Remodelling an antibody Fv against arsenate reductase, change by change

A single loop valine, with a lysine before it and an aspartate and a glutamate after it, gives this site its character: a small greasy spot in charged surroundings. It belongs to an arsenate reductase from Alphaproteobacteria, an enzyme that converts arsenate to arsenite; the sequence used may be one domain of it. Every structure and every binding effect described here was computed, not measured at the bench.

Target, arsenate reductase: MEYSLIYYPKCSTCVKGLALLHEHGMKPQLINYMTEGLSETQIAQIGRMIGSVRAIIREKTAIEKGVELDQSDDALIAAIVSDLSLLQRPILIKVDEAIVGRPIEAMLALK
Starting binder, VH and VL: VH: EVQLVQSGAEVKKPGESLKISCKGSGYDFTSHLIGWVRQMPGKGLEWMGIINPSFSSTRYSPSFQGQVTISADKSISTAYLQWSSLKASDTAMYYCARTDFYYLAMDFWGQGTLVTVSS VL: DIQMTQSPSSLSASVGDRVTITCRASQSIRSDLNWYQQKPGKAPKLLIYAASNLESGVPSRFSGSGSGTDFTLTISSLQPEDFATYYCQQYYSETLTFGQGTKVEVK

Computed backbone of the complex, before any changes:
Amino acid sequence: MEYSLIYYPKCSTCVKGLALLHEHGMKPQLINYMTEGLSETQIAQIGRMIGSVRAIIREKTAIEKGVELDQSDDALIAAIVSDLSLLQRPILIKVDEAIVGRPIEAMLALK
Amino acid sequence: EVQLVQSGAEVKKPGESLKISCKGSGYDFTSHLIGWVRQMPGKGLEWMGIINPSFSSTRYSPSFQGQVTISADKSISTAYLQWSSLKASDTAMYYCARTDFYYLAMDFWGQGTLVTVSS
Amino acid sequence: DIQMTQSPSSLSASVGDRVTITCRASQSIRSDLNWYQQKPGKAPKLLIYAASNLESGVPSRFSGSGSGTDFTLTISSLQPEDFATYYCQQYYSETLTFGQGTKVEVK
Repeated sequence: MEYSLIYYPKCSTCVKGLALLHEHGMKPQLINYMTEGLSETQIAQIGRMIGSVRAIIREKTAIEKGVELDQSDDALIAAIVSDLSLLQRPILIKVDEAIVGRPIEAMLALK
Repeated sequence: EVQLVQSGAEVKKPGESLKISCKGSGYDFTSHLIGWVRQMPGKGLEWMGIINPSFSSTRYSPSFQGQVTISADKSISTAYLQWSSLKASDTAMYYCARTDFYYLAMDFWGQGTLVTVSS
Repeated sequence: DIQMTQSPSSLSASVGDRVTITCRASQSIRSDLNWYQQKPGKAPKLLIYAASNLESGVPSRFSGSGSGTDFTLTISSLQPEDFATYYCQQYYSETLTFGQGTKVEVK
């Protein structure tokens, strides 16, 4: 309830990140975004909380798929909504704050 | 026009449960946070906690942690404040307020829900 | 938690007076402070955000100033509708806290 974690169980960084959070007594609600989906509003909020939509894109995946990274925030959000594999993970959310777990220790700043 | 409409006044006995509501309209409910504020009779404002309805992520004042539950149902644009076991000291006015992400400024408030707990 | 202390706790004033209310934080909060007005039997109303920014629809006789630990709300010429209780609220920390309030009463 206090935390939500944008999570993909086949991502090793997500698995290691969740284990690290548990070690520190943090118990996030897991959002398996690849199966549950995320709305355009949710993605826009994550970008706003982090301060950059570019920061929540998996750059290598975007390049592989021909997605231009120099687009407007709205265009990048729309691209992520259309293809959730573009979304960087894990992402830890605490109400009005969010942080990308790369490295996973960065998420401990929200404790 | 932005509005937050709260459920009606409650008269309860100690030990009873209670869930009060706050329904938002006139804006995208998930675009803002919802905060809860207590005001005991003749006293000032106390921040209780806050929820992000998009993710159901909550943060509580230490004074209220474990004492109340804040929740939301974004499908009906409604936030909730809930007690599992009321005490006489819970007698107060309870406000919900729309809260922005940048300044945590409470720019629109509900009309308040008066909760009276007495034996 | 960051304690917010308002001064005075109450004051009496006449229409037309310049009214000054102070809010002191127990530690530096930069400019992370909002001001609210509450009339009896009514919900609070946001006046000023981020120490000095006037909320839309709030009369220009209201102004806010300060940074760090000391903040001031000023009403340049008090109007009949300004008799109310005023609260500051910090958002620097994860735990939001209000000042105890300052009641502005008719003299």

Numbering runs sequentially along each chain. Binder residues carry the prefix VH or VL; residues without one belong to the target. The valine is V95, between K94 and D96, with E97 next. Around it lie the strand residues Y3, S4, I31 and I93, the chain start at M1 and E2, and a helical stretch running from T41 through Q42, Q45 and I46 to R48 and M49. In the starting design, VH L33, I50, N52 and S57 all met V95, VH F55 sat among I31, Q42, I46 and I93, and VH R59 formed a salt bridge with D96. This design was the first reference.

The first mutant combined VH L33->Q and VH S57->N. VH L33 had packed against V95, while the VH S57 side chain hydrogen-bonded to the backbone of E2 and V95. The pair is predicted to be harmful, by a large margin, and the reference stayed as it was. Neither new residue could be placed reliably, so the contacts do not explain the drop. Both changes put a larger polar group near V95, which may not have suited it.

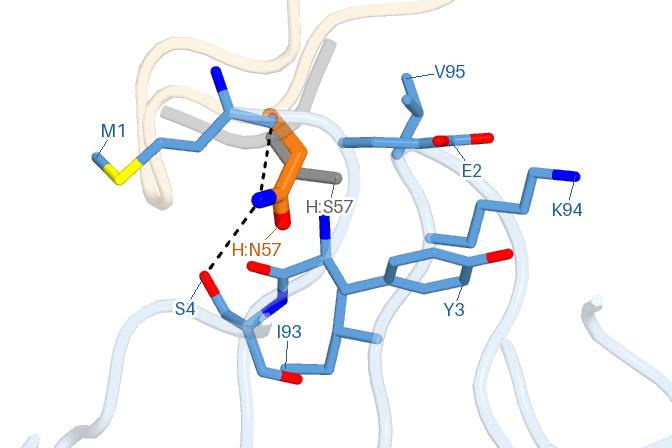
VH S57->N beside target residues including E2, I93 and V95, with the old side chain gray, the new one orange and the target blue. The close-ups each come from a single predicted structure, whose polar contacts are dashed; the discussion ignores those that don't recur across predictions.

The next mutant carried VH T30->V and VH F55->V. VH T30 gave a backbone hydrogen bond to Q45; VH F55 gave one to S4 and packed on I31, Q42, I46 and I93. This mutant scores far below the reference and was set aside. VH V30 kept its backbone bond and gained contact with T41, as did VH D28. VH V55 still met S4, I31 and I93 but no longer Q42 or I46, probably because valine is much smaller than phenylalanine.

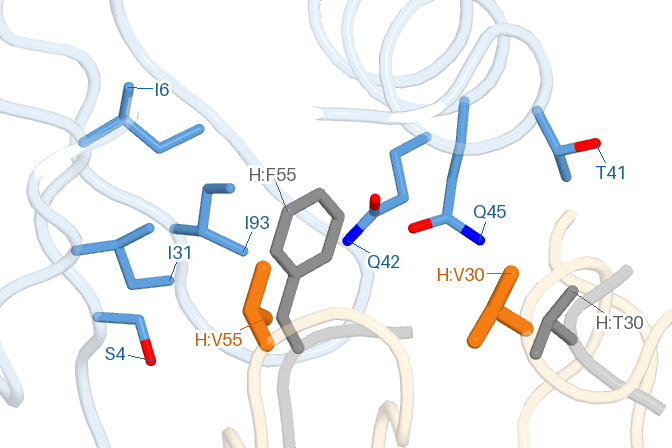
VH F55->V and VH T30->V, with target residues including I31, T41, Q42 and Q45.

VH S57->D was then tried alone, replacing the serine that bonded to the backbone of E2 and V95. It is predicted to be strongly harmful, and serine was retained. The model gave no dependable placement for the aspartate. One likely reason is the cost of setting a negative charge beside nonpolar V95 and close to acidic E2.

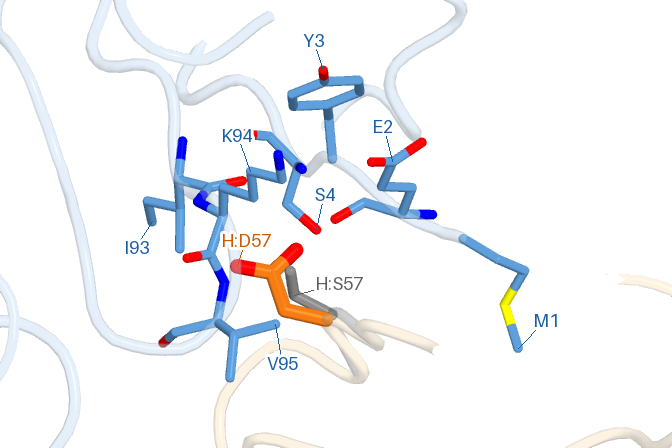
VH S57->D laid onto the earlier design's pose, with target residues including M1, E2, K94 and V95.

Two changes followed together: VH N52->D and VH S57->K. The VH N52 side chain had hydrogen-bonded to Q45 and to the backbone of V95 while packing on that valine; VH S57 held the contacts already described. The double mutant scores far below the reference, which was kept. Neither residue settled into a trustworthy position, so the cause stays open, though charged groups at both places may have been poorly accommodated around V95.

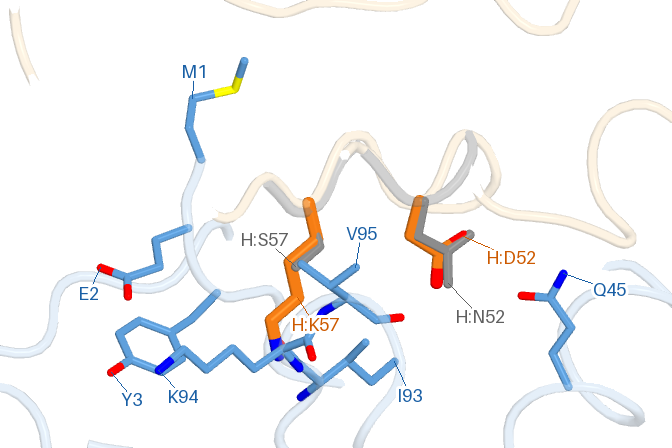
VH S57->K and VH N52->D laid onto the earlier design's pose, with target residues including Q45, K94 and V95.

VH S57->L came next, again as a single change to the serine at E2 and V95. It is predicted to be helpful, a plain gain, and the leucine was carried forward into a new reference. VH L57 packed on M1, E2, Y3, S4, I93 and V95. In exchange, VH L33 lost its contact with V95 and VH F55 its backbone hydrogen bond to S4. The larger nonpolar side chain probably gained more from this partly greasy surface than the serine's hydrogen bonds had supplied.

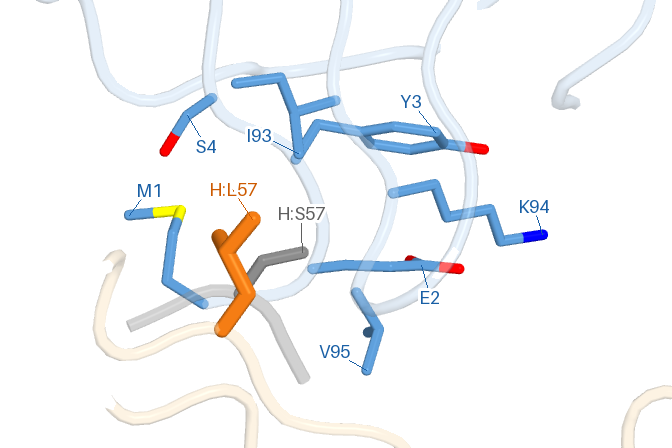
VH S57->L, with target residues including M1, Y3, I93 and V95.

With VH L57 in place, a mutant combined VH D28->N and VH S54->N. VH D28 had hydrogen-bonded to T41; VH S54 bonded to Q42 through its backbone and to Q45 through its side chain. The pair is predicted to be harmless, level with the reference, and was not adopted. VH N28 kept only slight contact with T41, while VH N54 held both earlier bonds and added one to the backbone of T41. Those shifts may simply have cancelled out.

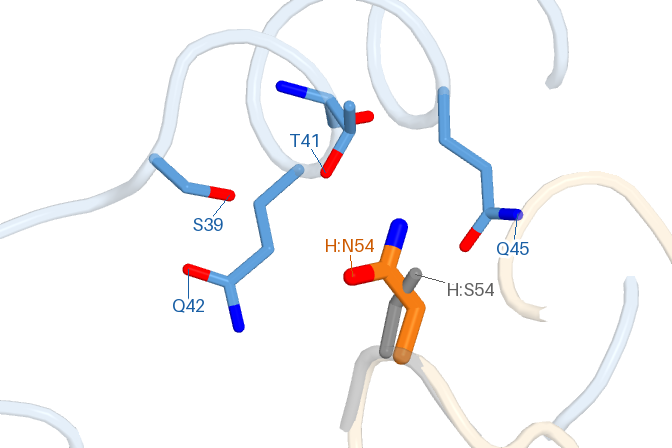
VH S54->N, with target residues S39, T41, Q42 and Q45.

VH S31->L and VH F55->M were paired next. VH S31 made only slight contact with Q45 and R48, whereas VH F55 filled the space among I31, Q42, I46 and I93. The mutant scores far below the reference, so both originals remained. VH M55 kept Q42, I46 and I93 but lost I31; VH L31 gained little, and the VH D28 bond to T41 disappeared. Methionine lacks the aromatic ring, which may matter here, but VH S31->L could share the blame.

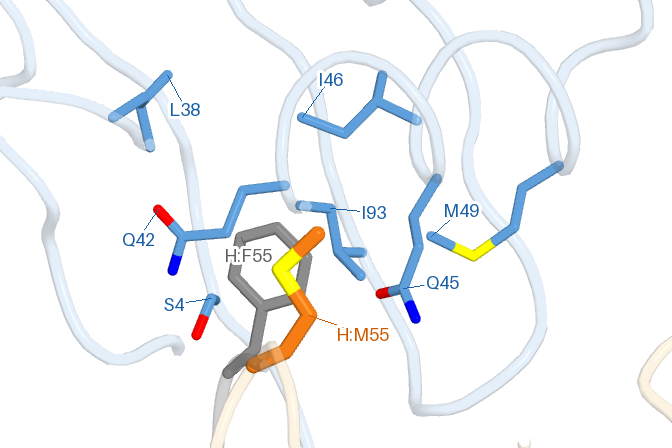
VH F55->M, with target residues including Q42, I46, M49 and I93.

Another mutant joined VH I50->Q to VH S56->L. VH I50 packed on V95, and VH S56 only grazed M1. The combination is predicted to be harmful, a plain loss, and was dropped. VH Q50 still lay against V95 and VH L56 stayed at the fringe. VH N52 lost its bond to Q45, while VH R59 moved onto V95 and the backbone of K94, close to that lysine's like charge. A polar glutamine probably suits V95 less well than isoleucine.

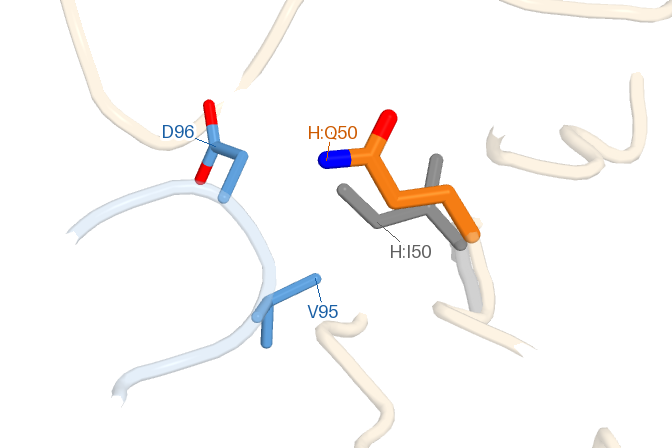
VH I50->Q, with target residues V95 and D96.

VH L33->F and VH N52->G were then made together. VH L33 touched V95 and D96 lightly, and VH N52 kept its bonds to Q45 and the V95 backbone. This mutant scores far below the reference, which did not change. VH F33 packed more fully on V95 and D96, and VH L57 reached K94, but VH G52 made no steady contact. VH F101 gained R48 and lost D96. Glycine has no side chain to replace the asparagine's hydrogen bonds, a probable cause of much of the loss.

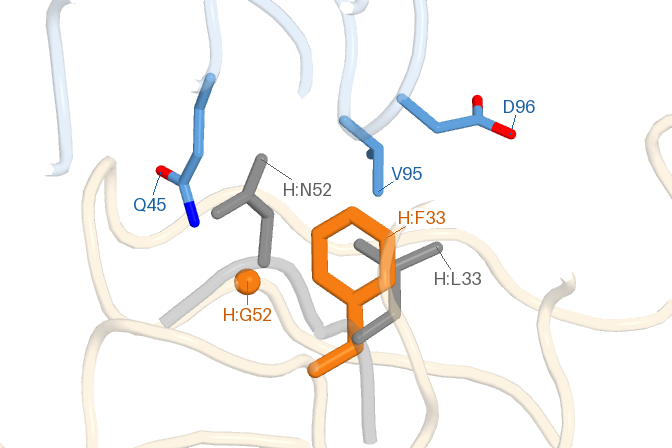
VH L33->F and VH N52->G, with target residues Q45, V95 and D96.

The following mutant held VH N52->T and VH F101->H. The asparagine bridged Q45 and V95, and VH F101 packed on Q45, M49 and D96. The pair is predicted to be harmful, again heavily, and went no further. Neither replacement had a reliable modelled position, so the contacts cannot divide the blame. Histidine is more polar than phenylalanine, which may have weakened the packing.

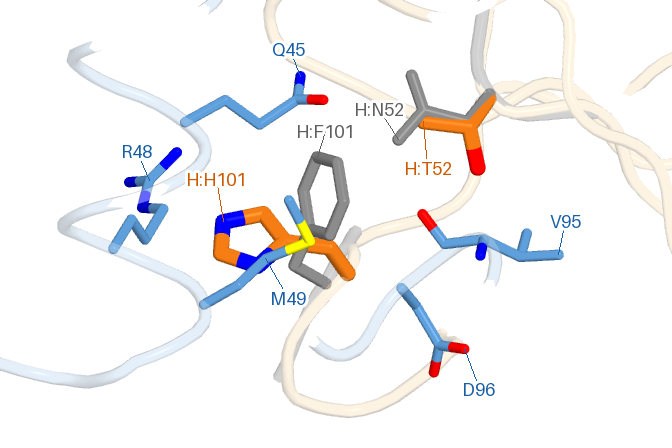
VH F101->H and VH N52->T laid onto the earlier design's pose, with target residues including Q45, M49, V95 and D96.

VH S56->Y was tested by itself, at a position that only skirted M1. It is predicted to be harmless, neither above nor below the reference in any meaningful way, and serine was kept. The tyrosine also did no more than skirt M1. With so little contact before or after, even a large aromatic side chain had little to change.

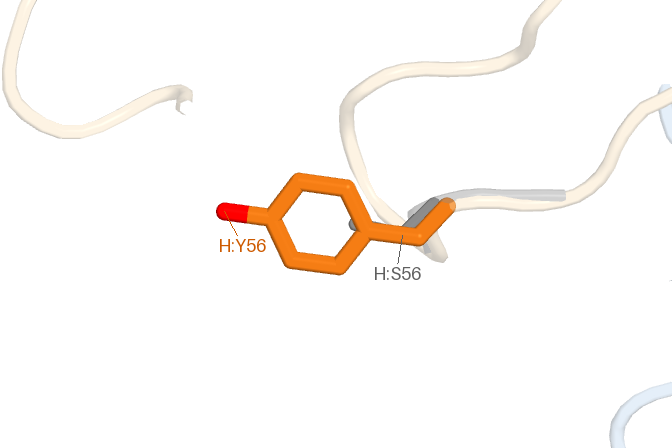
VH S56->Y, with no target residue close enough to be drawn.

VH T30->S and VH N52->V formed the next pair. VH T30 offered its backbone to Q45, and VH N52 had its bonds to Q45 and the V95 backbone. The mutant scores far below the reference and was discarded. VH S30 preserved the backbone bond. VH V52 still packed on V95 but made neither hydrogen bond, and added packing from VH R59 on V95 did not compensate. Valine's nonpolar side chain cannot make those bonds, the likeliest source of the loss.

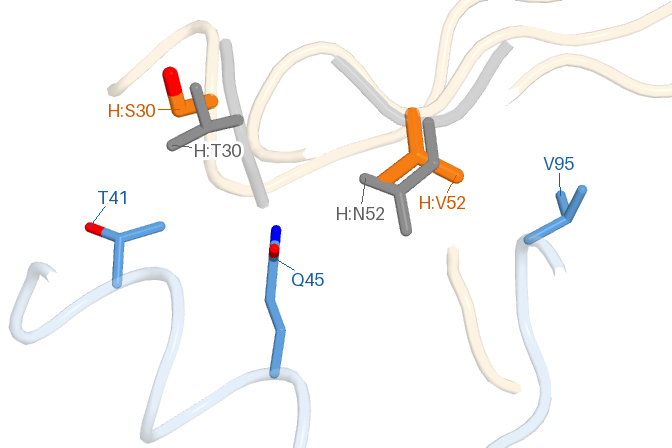
VH N52->V and VH T30->S, with target residues T41, Q45 and V95.

VH L57->S and VH T99->V were combined, the first restoring the original serine. VH L57 was spread over M1, E2, Y3, S4, I93 and V95; VH T99 had no steady contact. The mutant is predicted to be harmful, plainly though not drastically, and the leucine stayed. VH S57 regained its bonds to the E2 and V95 backbones, VH L33 returned to V95, and VH F55 recovered its bond to S4 and reached I6, while VH I50 lost V95. The lost nonpolar surface of leucine fits the result; VH V99 still touched nothing steadily.

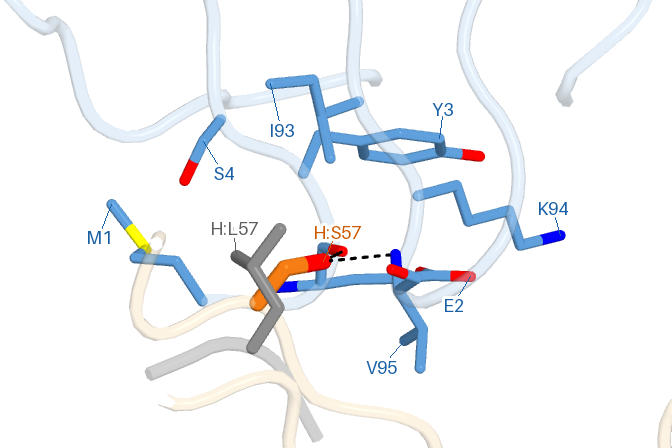
VH L57->S, with target residues including M1, Y3, I93 and V95.

VH S54->A and VL E94->R were introduced together. VH S54 bonded to Q42 through its backbone and to Q45 through its side chain. VL E94 formed a salt bridge with K94 but sat near the like charge of E97. The double mutant is predicted to be helpful, scoring plainly above the reference, and both changes were carried forward. VH A54 kept the backbone bond to Q42. VL R94 reversed the pairing, bridging E97 while lying near K94. VH L33 gained D96 and VH F101 gained R48. The arginine's attraction to E97 may have contributed, but the two changes were not separated.

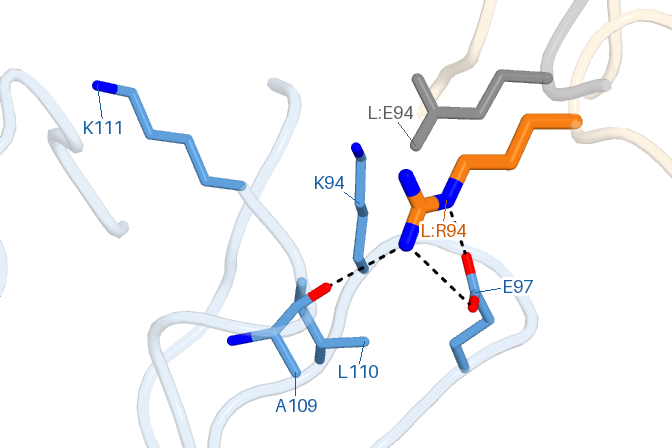
VL E94->R, with target residues including K94, E97 and K111.

On this new reference, VH T30->L was joined to VH N52->Y. VH T30 held Q45 through its backbone, and VH N52 bonded to Q45 and the V95 backbone. The pair is predicted to be harmful by a wide margin and was rejected. VH Y52 kept a bond to Q45 and packed on M49, I93 and V95, but lost the V95 backbone bond. VH L30 made only light contact, though the VH S31 backbone now bonded to Q45. Contacts from VH L33 to D96, VH A54 to Q42 and VH F55 to I46 were lost, perhaps because tyrosine is too bulky here.

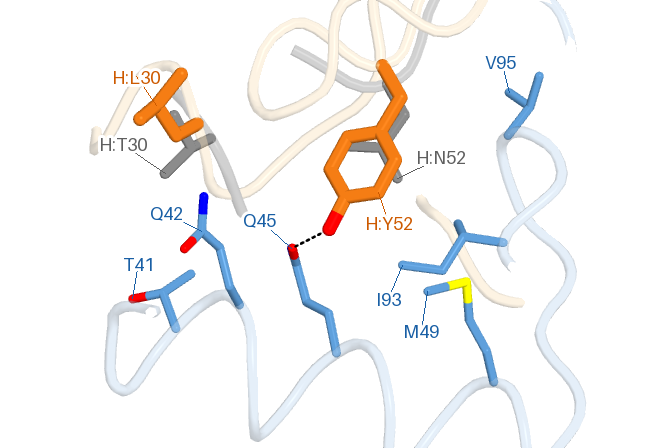
VH N52->Y and VH T30->L, with target residues including T41, Q45, M49 and V95.

VH S31->A and VH A54->L came next. VH S31 lay lightly against T41 and Q45, while VH A54 had its backbone bond to Q42. The mutant is predicted to be harmless, matching the reference, which was left alone. VH L54 packed on T41, Q42 and Q45 but gave up the backbone bond. The VH D28 bond to T41 and the VH F101 contact with R48 also went. Leucine's extra nonpolar contact may have offset these losses.

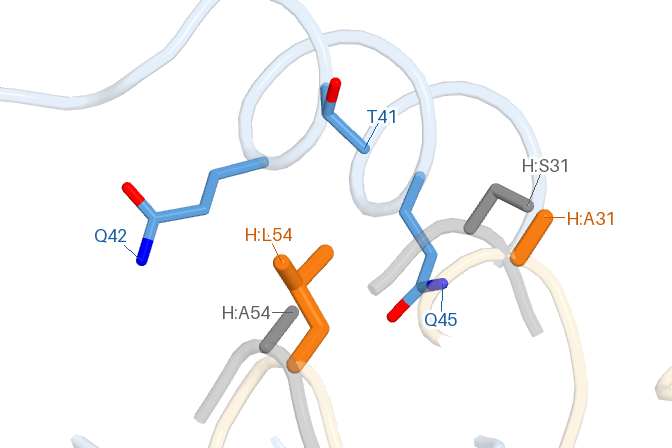
VH A54->L and VH S31->A, with target residues T41, Q42 and Q45.

VH S31->L returned, this time with VL R94->I. The serine touched T41 and Q45 lightly; VL R94 bridged E97 despite lying near K94. The mutant scores far below the reference, and neither change was kept. VH L31 packed on T41, but VL I94 had no steady contact. Isoleucine carries no charge to pair with E97, a plausible reason for the drop, although VH S31->L cannot be cleared.

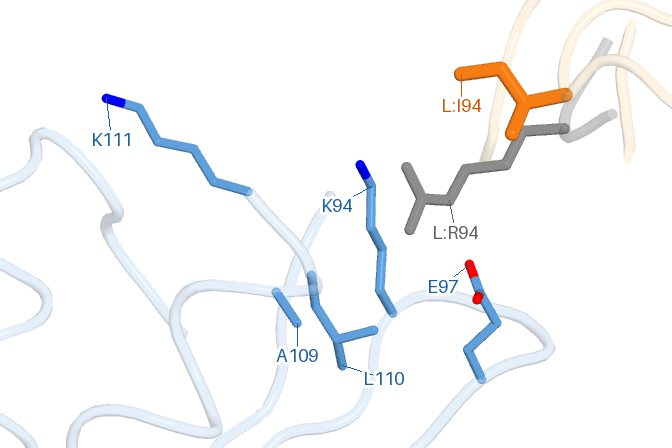
VL R94->I, with target residues including K94, E97 and K111.

A further mutant combined VH F101->L and VH L104->K. VH F101 packed on Q45, R48, M49 and D96, while VH L104 made only slight contact with D96. The pair is predicted to be helpful, again a plain gain, and both changes entered the reference. VH L101 kept all four packing partners. VH K104 formed a salt bridge with D96, and VH R59 added one to E97 and packed on V95, though VH L33 lost D96. Lysine's positive charge suits D96 and probably helped, but the share due to each change is unknown.

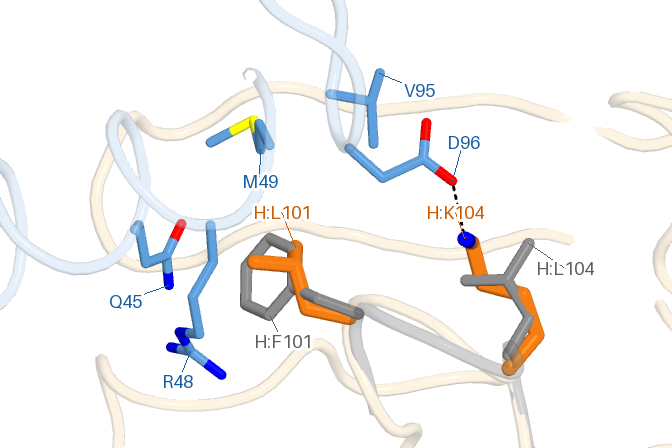
VH F101->L and VH L104->K, with target residues including Q45, R48, M49 and D96.

That last reference is the overall best. It carries VH S54->A, VH S57->L, VH F101->L, VH L104->K and VL E94->R, and it is predicted to bind far better than the starting design, through a confidently modelled interface.

Final binder, VH and VL: VH: EVQLVQSGAEVKKPGESLKISCKGSGYDFTSHLIGWVRQMPGKGLEWMGIINPAFSLTRYSPSFQGQVTISADKSISTAYLQWSSLKASDTAMYYCARTDLYYKAMDFWGQGTLVTVSS VL: DIQMTQSPSSLSASVGDRVTITCRASQSIRSDLNWYQQKPGKAPKLLIYAASNLESGVPSRFSGSGSGTDFTLTISSLQPEDFATYYCQQYYSRTLTFGQGTKVEVK

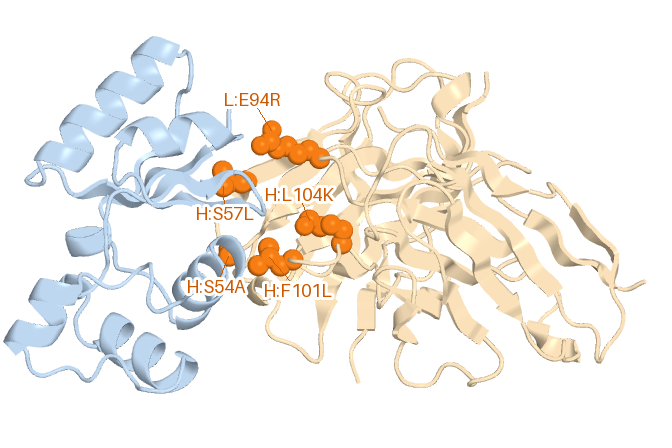
The whole final complex, with the target pale blue, the binder pale orange and the side chains that differ from the start as orange spheres.

What this target wants, as far as the predictions go, is a greasy centre with well-placed polar and charged partners. VH 57 carries the clearest lesson: leucine is favored over M1, Y3, I93 and V95, aspartate alone was strongly disfavored, and asparagine and lysine fared badly in pairs. At VH 52 the predictions favor keeping asparagine, which serves Q45 and the V95 backbone together. Aspartate, glycine, threonine, valine and tyrosine all accompanied large losses, though never alone.

VH 55 appears to want phenylalanine among I31, Q42, I46 and I93; valine and methionine did poorly, each with a partner change. VH 50 probably prefers a nonpolar residue against V95. VH 101 accepted leucine on Q45, R48 and M49, while histidine appeared only in a failed pair.

Charge should be matched residue by residue. Positive side chains at VH 59 and VH 104 suit D96, and arginine at VL 94 can pair with E97 even with K94 nearby; an uncharged residue there looks risky. VH 54 seems tolerant, and VH 56 accepted tyrosine without effect. VH 30 works through its backbone, but its substitutions were never tested alone. Leucine at VH 31 is best avoided until tested singly, since both mutants carrying it did badly.